# Nanobody design against a bacterial SGNH hydrolase-type esterase domain-containing protein

Target sequence: MKKMKKIIIFGDSIAAGLFQGEVAHILDSYLSDALNSLGKTDFTITNLGKKGDSTTSCLERLNQLTKQEKTAEYVVMNVGINDAINQRNNQETYQKNLQQMIQQFRNSHIILVGPSYVDEKIKTQTVPKILIEYGKIAKKVAESMKVDFIDFYHYEKTFEDPSLYLQEDGLHPSKLGYHFLSTLIAQCIQIKEQQ

Starting nanobody (both chains numbered sequentially, without an antibody numbering scheme): QVQLQESGGGLVQPGGSLRLSCAASGSSSIPVFMGWYRQDPGKGRELVALISSSGFAAYAGSVKGRFTISRDNAKNTVYLEMSSLKPEDTAVYYCNALVPRRFSSFEQFWGQGTQVTVSS

This is the structural model for those sequences.
């Protein structure tokens, strides 16, 4: 009898799979599909994404969860866009908070997703440099704590028109954006499963 | 070293069809995405179609319903079936692949491009 492996998706509205204003968990569906296509049918997904979370509010939620509720084989952490573009946390606080969040999942294989691309023509208060700076912090934290890192901003910018990966609000991923992210996550899990 | 080799471009009349192929060599990993971009002179490259290793395909609005992307993972080859071609489809078409690397990183590779010309 094959035991199911658990994936927790934790973070803000992108982690929650917000689509057209609704928490649709679209990332769960696309990640499950990507894993199934790789022959990985023994996973279940628990989504703990929440609209509007910064790393501070993520920590507050984590402190209220039981150890059992935080137990999983894999944790996908996707948070930081609100820290950066909504000025919820400075860089030092963002770094410290990420470290504490990672520590709360220390028994899991952690995949940290950096803050994603935001279309500055639509989100006119966004400074593009701030997202790059917060992404560098997330990368350094991941390296120092030996967790996997997906530089999603970088991969979105790889394409000549990164707005194709965004909904009309210029922030939340389009269906293409969620498929892209889910494929990157599934590949990271596939690599770990072969070790 | 990963190399992408395109073929199948050429001259075709409006309403005609072409099939582009692109083979990836030198990779020990199956690309997580392969796709086609195109570029008019003096413009940036634009996405035409992408396909994931699991078969998820996405298309630019201007080609949806006329172009079909597919891939053969055993051959590391991506195909673009182009039908109902219009003069506006005239461009250099570039193959693209996103290949997994160690430590949860990915690297992008580009082909040299193949010319598609739709003209009477």
């Amino acid at each position: 009898m094959k035991k199911m492996k658990k994936i927790i998706i934790f973070g803000d509205s992108i982690a929650a799979g917000l689509f057209q204003g609704e928490v649709a968990h679209i990332l769960d569906s696309y990640l499950s599909d990507a894993l199934n296509s790789l022959g990985k049918t023994d996973f279940t997904i628990t989504n703990l994404g929440k609209k509007g979370d910064s790393t501070t509010s993520c920590l507050e939620r984590l402190n209220q969860l039981t150890k059992q509720e935080k137990t999983a084989e894999y944790v996908v952490m996707n948070v930081g866009i609100n820290d950066a573009i909504n000025q919820r946390n400075n860089q030092e606080t963002y770094q410290k908070n990420l470290q504490q969040m990672i520590q709360q999942f220390r028994n899991s294989h952690i995949i940290l997703v950096g803050p994603s691309y935001v279309d500055e023509k639509i989100k006119t208060q966004t400074v593009p440099k701030i997202l790059i700076e917060y992404g560098k912090i997330a990368k350094k934290v991941a390296e120092s704590m030996k967790v996997d890192f997906i530089d999603f901003y970088h991969y979105e910018k790889t394409f000549e028109d990164p707005s194709l990966y965004l909904q009309e609000d210029g922030l939340h991923p389009s269906k293409l954006g969620y498929h892209f992210l889910s494929t990157l996550i599934a590949q990271c899990i596939q690599i770990k499963e072969q070790q | 070293q990963v190399q992408l080799q395109e073929s199948g471009g050429g001259l075709v009349q409006p309403g005609g069809s072409l099939r582009l192929s692109c083979a990836a060599s030198g990779s020990s990993s199956i690309p997580v995405f392969m796709g086609w971009y195109r570029q008019d002179p003096g413009k940036g490259r634009e996405l035409v179609a992408l396909i994931s290793s699991s078969g998820f395909a996405a298309y630019a609005g201007s080609v949806k319903g006329r172009f079909t992307i597919s891939r053969d993972n055993a051959k590391n080859t991506v195909y673009l079936e182009m039908s109902s071609l219009k003069p506006e489809d005239t461009a250099v078409y570039y193959c693209n692949a996103l290949v997994p690397r160690r430590f949860s990183s990915f690297e992008q590779f580009w082909g040299q491009g193949t010319q598609v010309t739709v003209s009477s």

None of these binders was made or assayed, so all structures and binding effects are predictions.

Round 1. With V32L+P100L, predicted binding suffered. Both binder positions, in CDR1 and CDR3 respectively, had rested against target Q187. The leucines kept that contact and reached further, L32 to target T183 and L184, and L100 to target I191. However, binder Y37 and R45 lost target F159 and E160, and binder S104 lost its hydrogen bond to target D148. The added bulk may have disturbed the fit elsewhere, and the starting design remained the baseline.

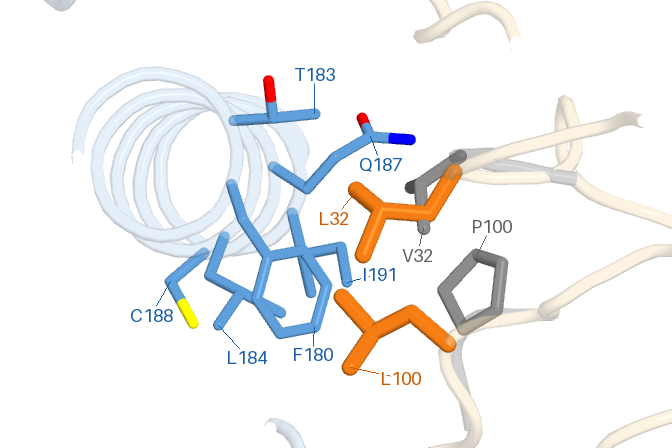
V32L+P100L near target T183, L184, Q187 and I191, with old side chains in gray, new ones in orange and target residues in blue. Only one of the repeated predictions is pictured each time, with dashes for its possible hydrogen bonds; the text goes by what most predictions agree on, which may be fewer bonds.

Round 2. Under F33G+S104D, the interface was predicted to become much weaker. No reliable binding arrangement emerged. In the baseline, F33 in CDR1 lay against target F180 and T183, while S104 in CDR3 hydrogen-bonded to target D148. Glycine removed the aromatic ring, and aspartate would have put a negative charge beside an acidic residue. Either could have been responsible, and neither was kept.

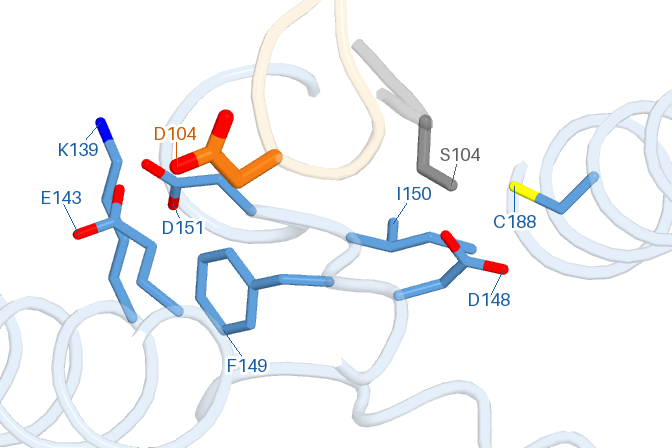
S104D, laid onto the earlier design's pose, near target D148, F149 and I150.

Round 3. With F56L+F106L in place, predicted binding fell sharply. In CDR2, L56 still met target H179, as the phenylalanine had. In CDR3, F106 had sat among target Y155, L184, Q187 and C188, with a backbone hydrogen bond to Y155. L106 lacked that bond and reached only target Y155 and F180. Leucine probably filled this largely nonpolar site less well than a broad ring, although the two replacements were not separated. Both were dropped.

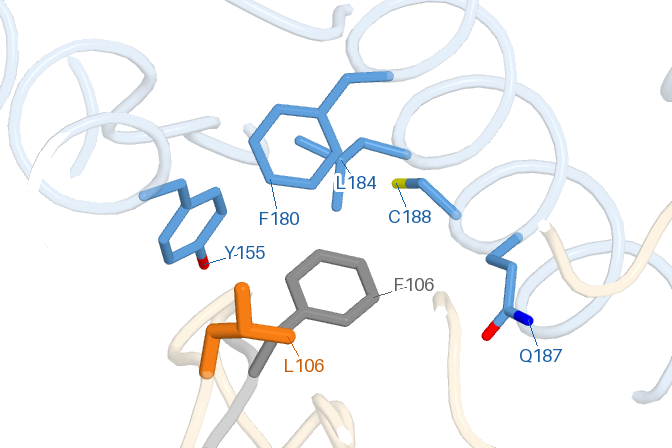
F106L among target Y155, F180, L184, Q187 and C188.

Round 4. F56Y+P100A was a probable wash for predicted binding. Y56 extended the old contact with target H179 to K175 and L176, and A100 stayed against target Q187 as proline had. Binder I30 in CDR1 gained a contact with target L38 and a backbone hydrogen bond to target Q187, but binder F33, R45 and L47 lost target T183, E160 and L164, respectively. Gains and losses may have cancelled, and the baseline stood.

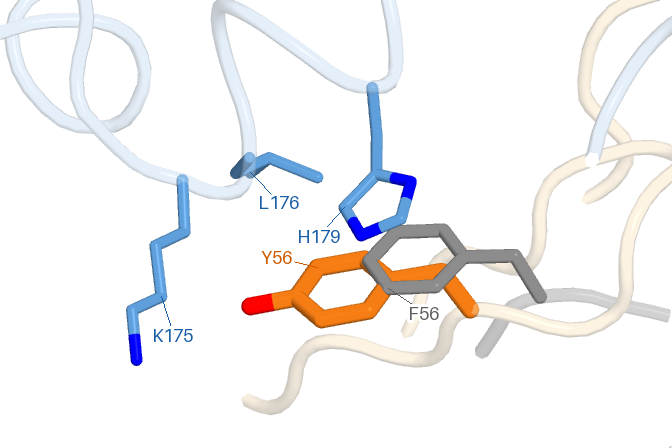
F56Y beside target K175, L176 and H179.

Round 5. Engineering in F33Y+L98E gave what was predicted to be a far looser partner for the target. The complex could not be modelled with confidence. Binder F33 and L98, the latter in CDR3, had both leaned on target F180. Bringing a hydroxyl and a carboxylate to that nonpolar ring plausibly carried a cost for shedding water, but their separate effects were unknown. The pair was discarded.

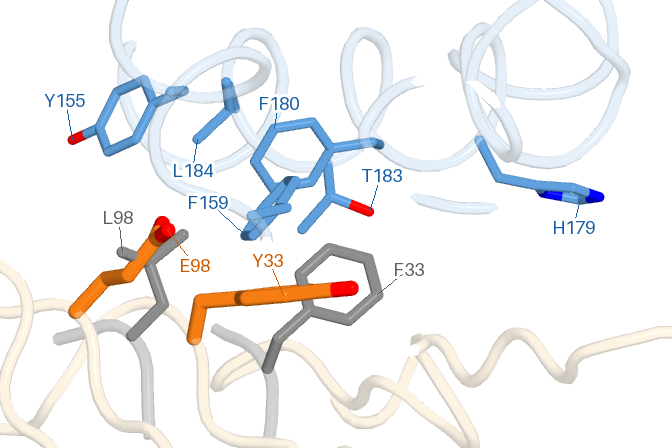
F33Y+L98E near target F159, F180, T183 and L184.

Round 6. In the presence of S54N+Q108E, modelled binding appeared diminished. In CDR2, asparagine turned a marginal contact with target S37 into a fuller one. In CDR3, Q108 had rested on target T158, whereas glutamate only grazed target H154 and T158. Framework residues Y37 and R45 of the binder also lost target F159 and E160. Loosening on that side may have outweighed the gain, and the baseline was unchanged.

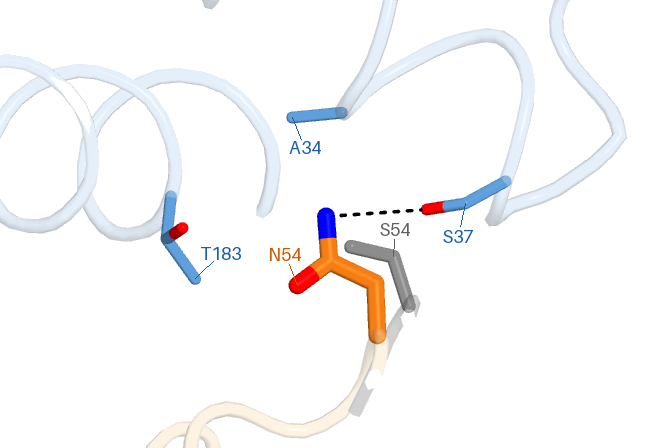
S54N near target A34, S37 and T183.

Round 7. With F56Y+F103G, predicted binding improved. Y56 added target L176 to the existing H179 contact. F103 in CDR3 had made no consistent contact, and glycine there just brushed target I191. As in round 4, binder I30 gained target L38 and the backbone bond to Q187, while binder F33, R45 and L47 lost the same contacts. Binder V32 also reached target F180. Removing an unused ring may have helped the loop settle, but neither replacement was tried alone. Both entered the baseline.

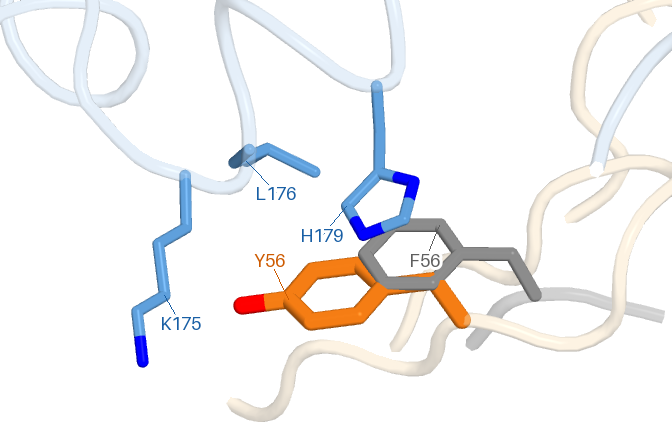
F56Y with target K175, L176 and H179.

Round 8. Under F33Y alone, the modelled interface became far weaker. Binder F33 had contacted target L176 and F180. Tyrosine contacted target F180 and T183 and hydrogen-bonded to the F180 backbone, but binder I30 lost its hold on target L38 and Q187, and binder V32 lost target F180. Accommodating the hydroxyl apparently cost CDR1 more than the new bond returned, so phenylalanine stayed.

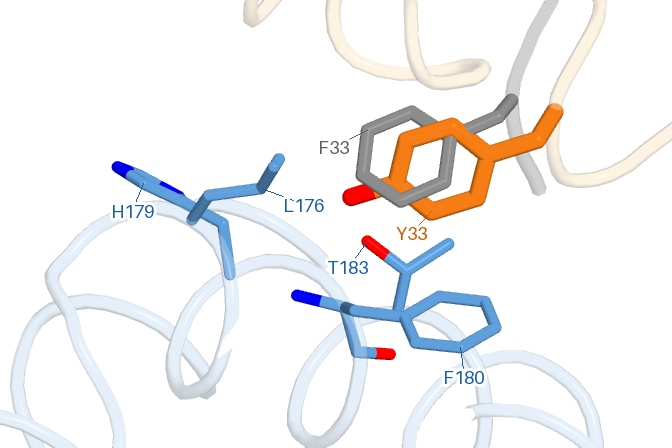
F33Y beside target L176, H179, F180 and T183.

Round 9. With F106L+Q108E in place, computed binding dropped steeply. Binder L106 kept the backbone bond to target Y155 and contacts with Y155 and L184, but no longer reached Q187 or C188. Position 108 was only marginally engaged with target T158 before and after. Binder I30 and V32 also lost target L38 and F180. The contacts suggested an underfilled site at 106, though Q108E could have contributed, and neither was retained.

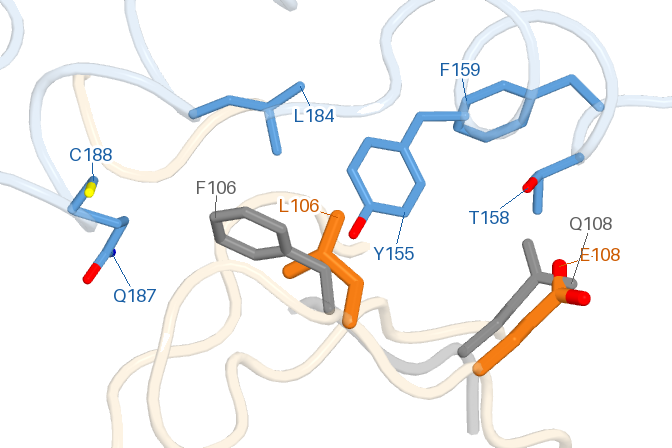
F106L+Q108E near target Y155, T158, L184, Q187 and C188.

Round 10. S53F was a probable improvement in predicted binding. This CDR2 serine had made a backbone hydrogen bond to target S37. Phenylalanine gave that up but spread across target A34, S37, L38, T183 and Q187, bridging two helical stretches. Binder S54 lost its contact with target D33. Covering surface that serine was too small to reach likely explained the gain, and S53F joined the baseline.

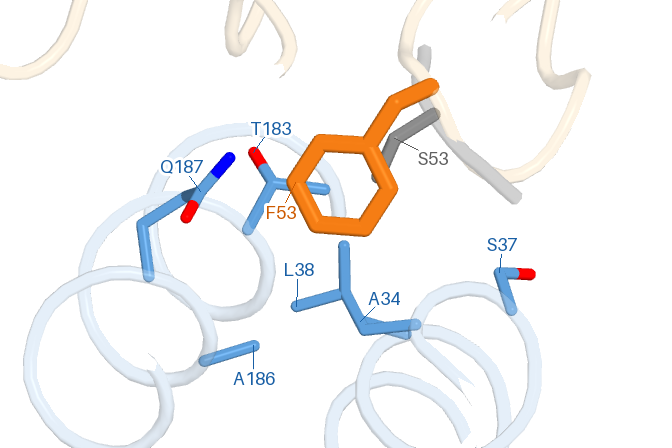
S53F among target A34, S37, L38, T183 and Q187.

Round 11. Once F33Y+F106G was introduced, the nanobody was expected to be a much looser partner. Binder Y33 again bonded to the backbone of target F180, keeping the L176 and F180 contacts but losing F159. Binder G106 preserved the backbone bond to target Y155 and lost all the packing against Y155, L184, Q187 and C188. F33Y had already been costly alone, so the effect of emptying the 106 site could not be sized. Both were rejected.

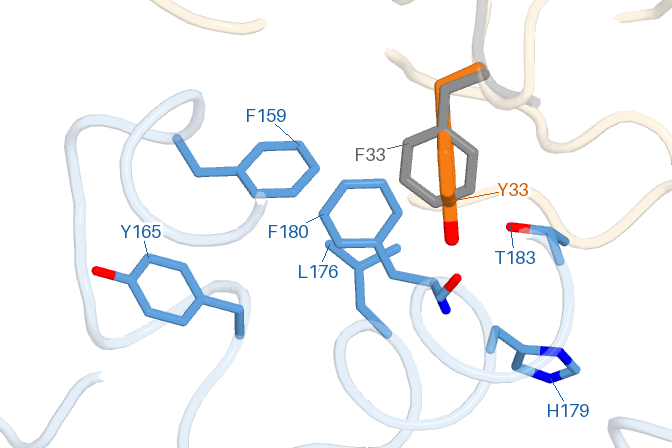
F33Y near target F159, L176, F180 and T183.

Round 12. In the presence of I30Y+S54R, predicted binding appeared greatly diminished. The modelling gave no dependable placement for the nanobody. Binder I30 had supplied the contact with target L38 and the backbone bond to target Q187, while binder S54 lay loosely near target D33, A34, S37, H179 and T183. Either larger side chain might have crowded this region, but that remained conjecture. The baseline was kept.

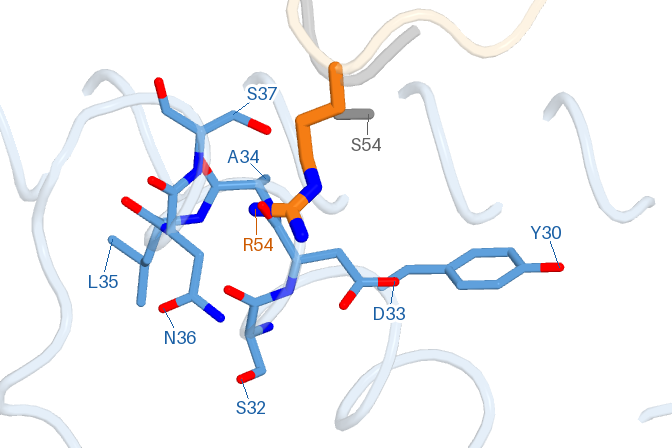
S54R, laid onto the earlier design's pose, near target D33, A34 and S37.

Round 13. With Y56L, predicted binding suffered badly. Tyrosine had covered target L176 and H179, whereas leucine met only H179, and binder F33 lost target L176 too. As a lone replacement, this indicated that a nonpolar side chain was not enough at 56, probably because a flat ring spanned the two residues better. Tyrosine was retained.

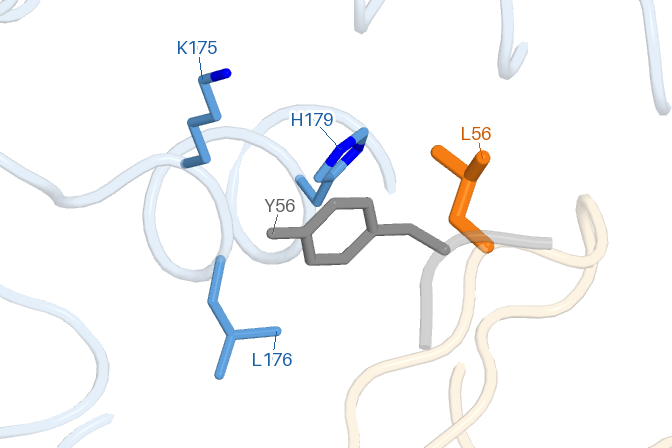
Y56L beside target K175, L176 and H179.

Round 14. Under V32P+Y56G, the computed interface weakened greatly. The nanobody shifted on the target. Binder V32 had nestled against target F180, T183 and L184, but proline met only Q187, and G56 scarcely reached target L176 and H179. Binder L98 also lost target F180. Removing the ring at 56 and constraining the CDR1 backbone were both plausible causes, and neither change was carried forward.

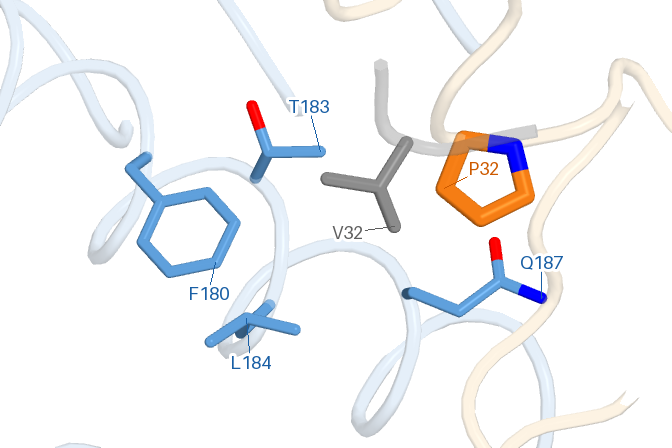
V32P near target F180, T183, L184 and Q187.

Round 15. With F53W+S54A in place, predicted binding fell a long way. Binder W53 kept target S37 and L38 but lost A34, T183 and Q187, while position 54 remained only lightly engaged. Binder I30 lost its backbone bond to target Q187. The larger indole may not have fitted between the helices as phenylalanine did, though S54A could have played a part. The baseline held.

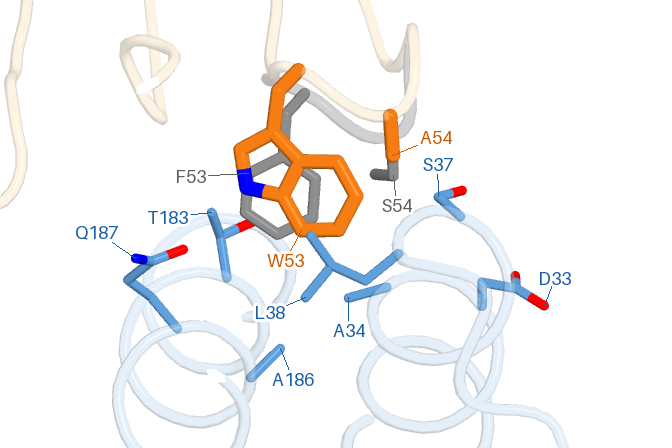
F53W+S54A near target A34, S37, L38, T183 and Q187.

Round 16. S105G+F106W was a probable large impairment of predicted binding. In CDR3, S105 had only skimmed target Y155, and glycine made no lasting contact. W106 retained packing with target Y155 and L184 but lost Q187, C188 and the backbone bond to Y155. Binder F53 also lost target S37 and Q187. Tryptophan may have been too bulky, or the glycine may have loosened the loop. Both were set aside.

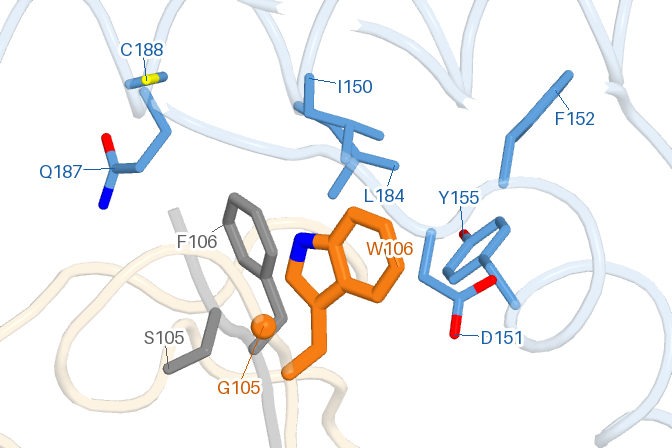
S105G+F106W near target Y155, L184, Q187 and C188.

Round 17. With S52L+S104G engineered in, the nanobody was predicted to be a tighter partner. In CDR2, S52 had hardly reached target T183, whereas leucine lay against target H179, F180 and T183. Binder S104 had contacted target D148 and hydrogen-bonded to the F149 backbone. Glycine kept only light contacts there, but neighboring binder G103 formed a backbone-to-backbone hydrogen bond with target F149. Better nonpolar filling, a closer approach to the target strand, or both may have helped. Both replacements were kept.

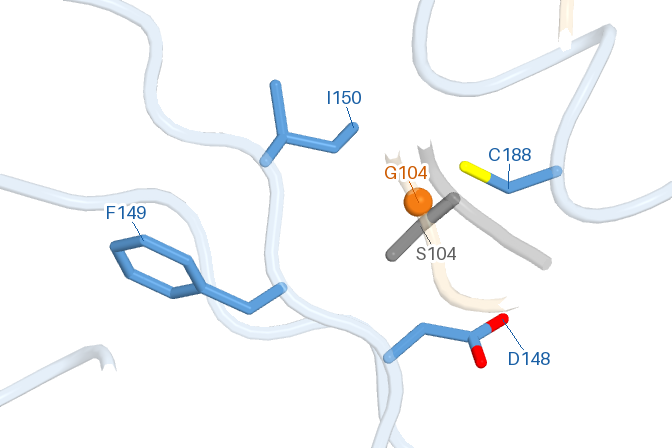
S104G beside target D148, F149, I150 and C188.

The best design came from round 17 and carried S52L+S53F+F56Y+F103G+S104G. Its interface was modelled with confidence, and its predicted binding was far better than that of the start.

Final sequence: QVQLQESGGGLVQPGGSLRLSCAASGSSSIPVFMGWYRQDPGKGRELVALILFSGYAAYAGSVKGRFTISRDNAKNTVYLEMSSLKPEDTAVYYCNALVPRRGGSFEQFWGQGTQVTVSS

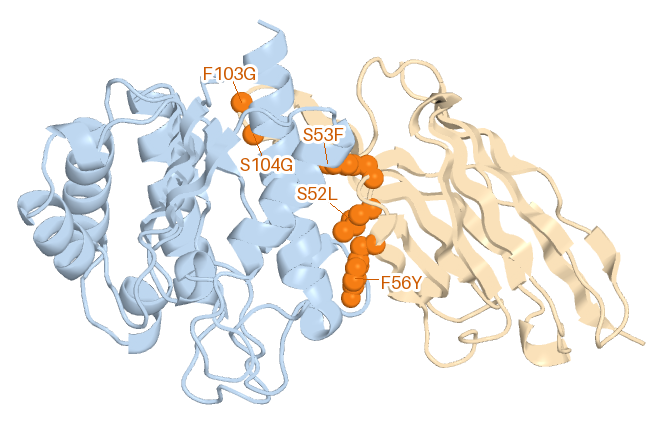
The whole final complex, with the target in pale blue, the binder in pale orange and side chains that differ from the start as orange spheres.

Overall, the predictions favored close, mostly nonpolar coverage of the target helix running from K175 to C188. Binder V32, F33, L52 and L98 surrounded target F180, and binder F106 occupied the site formed by target Y155, L184, Q187 and C188. The clearest preferences came from single replacements: phenylalanine over tyrosine at 33, phenylalanine over serine at 53 to bridge target L38 and T183, and tyrosine over leucine at 56 to span target L176 and H179. Binder Y37 and L50 against target F159, and A58 against target L176, completed the surface but were never varied.

The favored hydrogen bonds came from the binder's backbone: I30 to target Q187, G103 to target F149, and F106 to target Y155. Glycines at 103 and 104 accompanied predicted gains, though each arrived with another replacement.

The predictions argued against a hydroxyl at 33, even one that formed a hydrogen bond, and against replacing the ring at 56 with something smaller. On the weaker evidence of paired replacements, they also disfavored leucine, glycine or tryptophan at 106, tryptophan at 53, leucine or proline at 32, larger residues at 30 and 54, and acidic residues at 98, 104 and 108.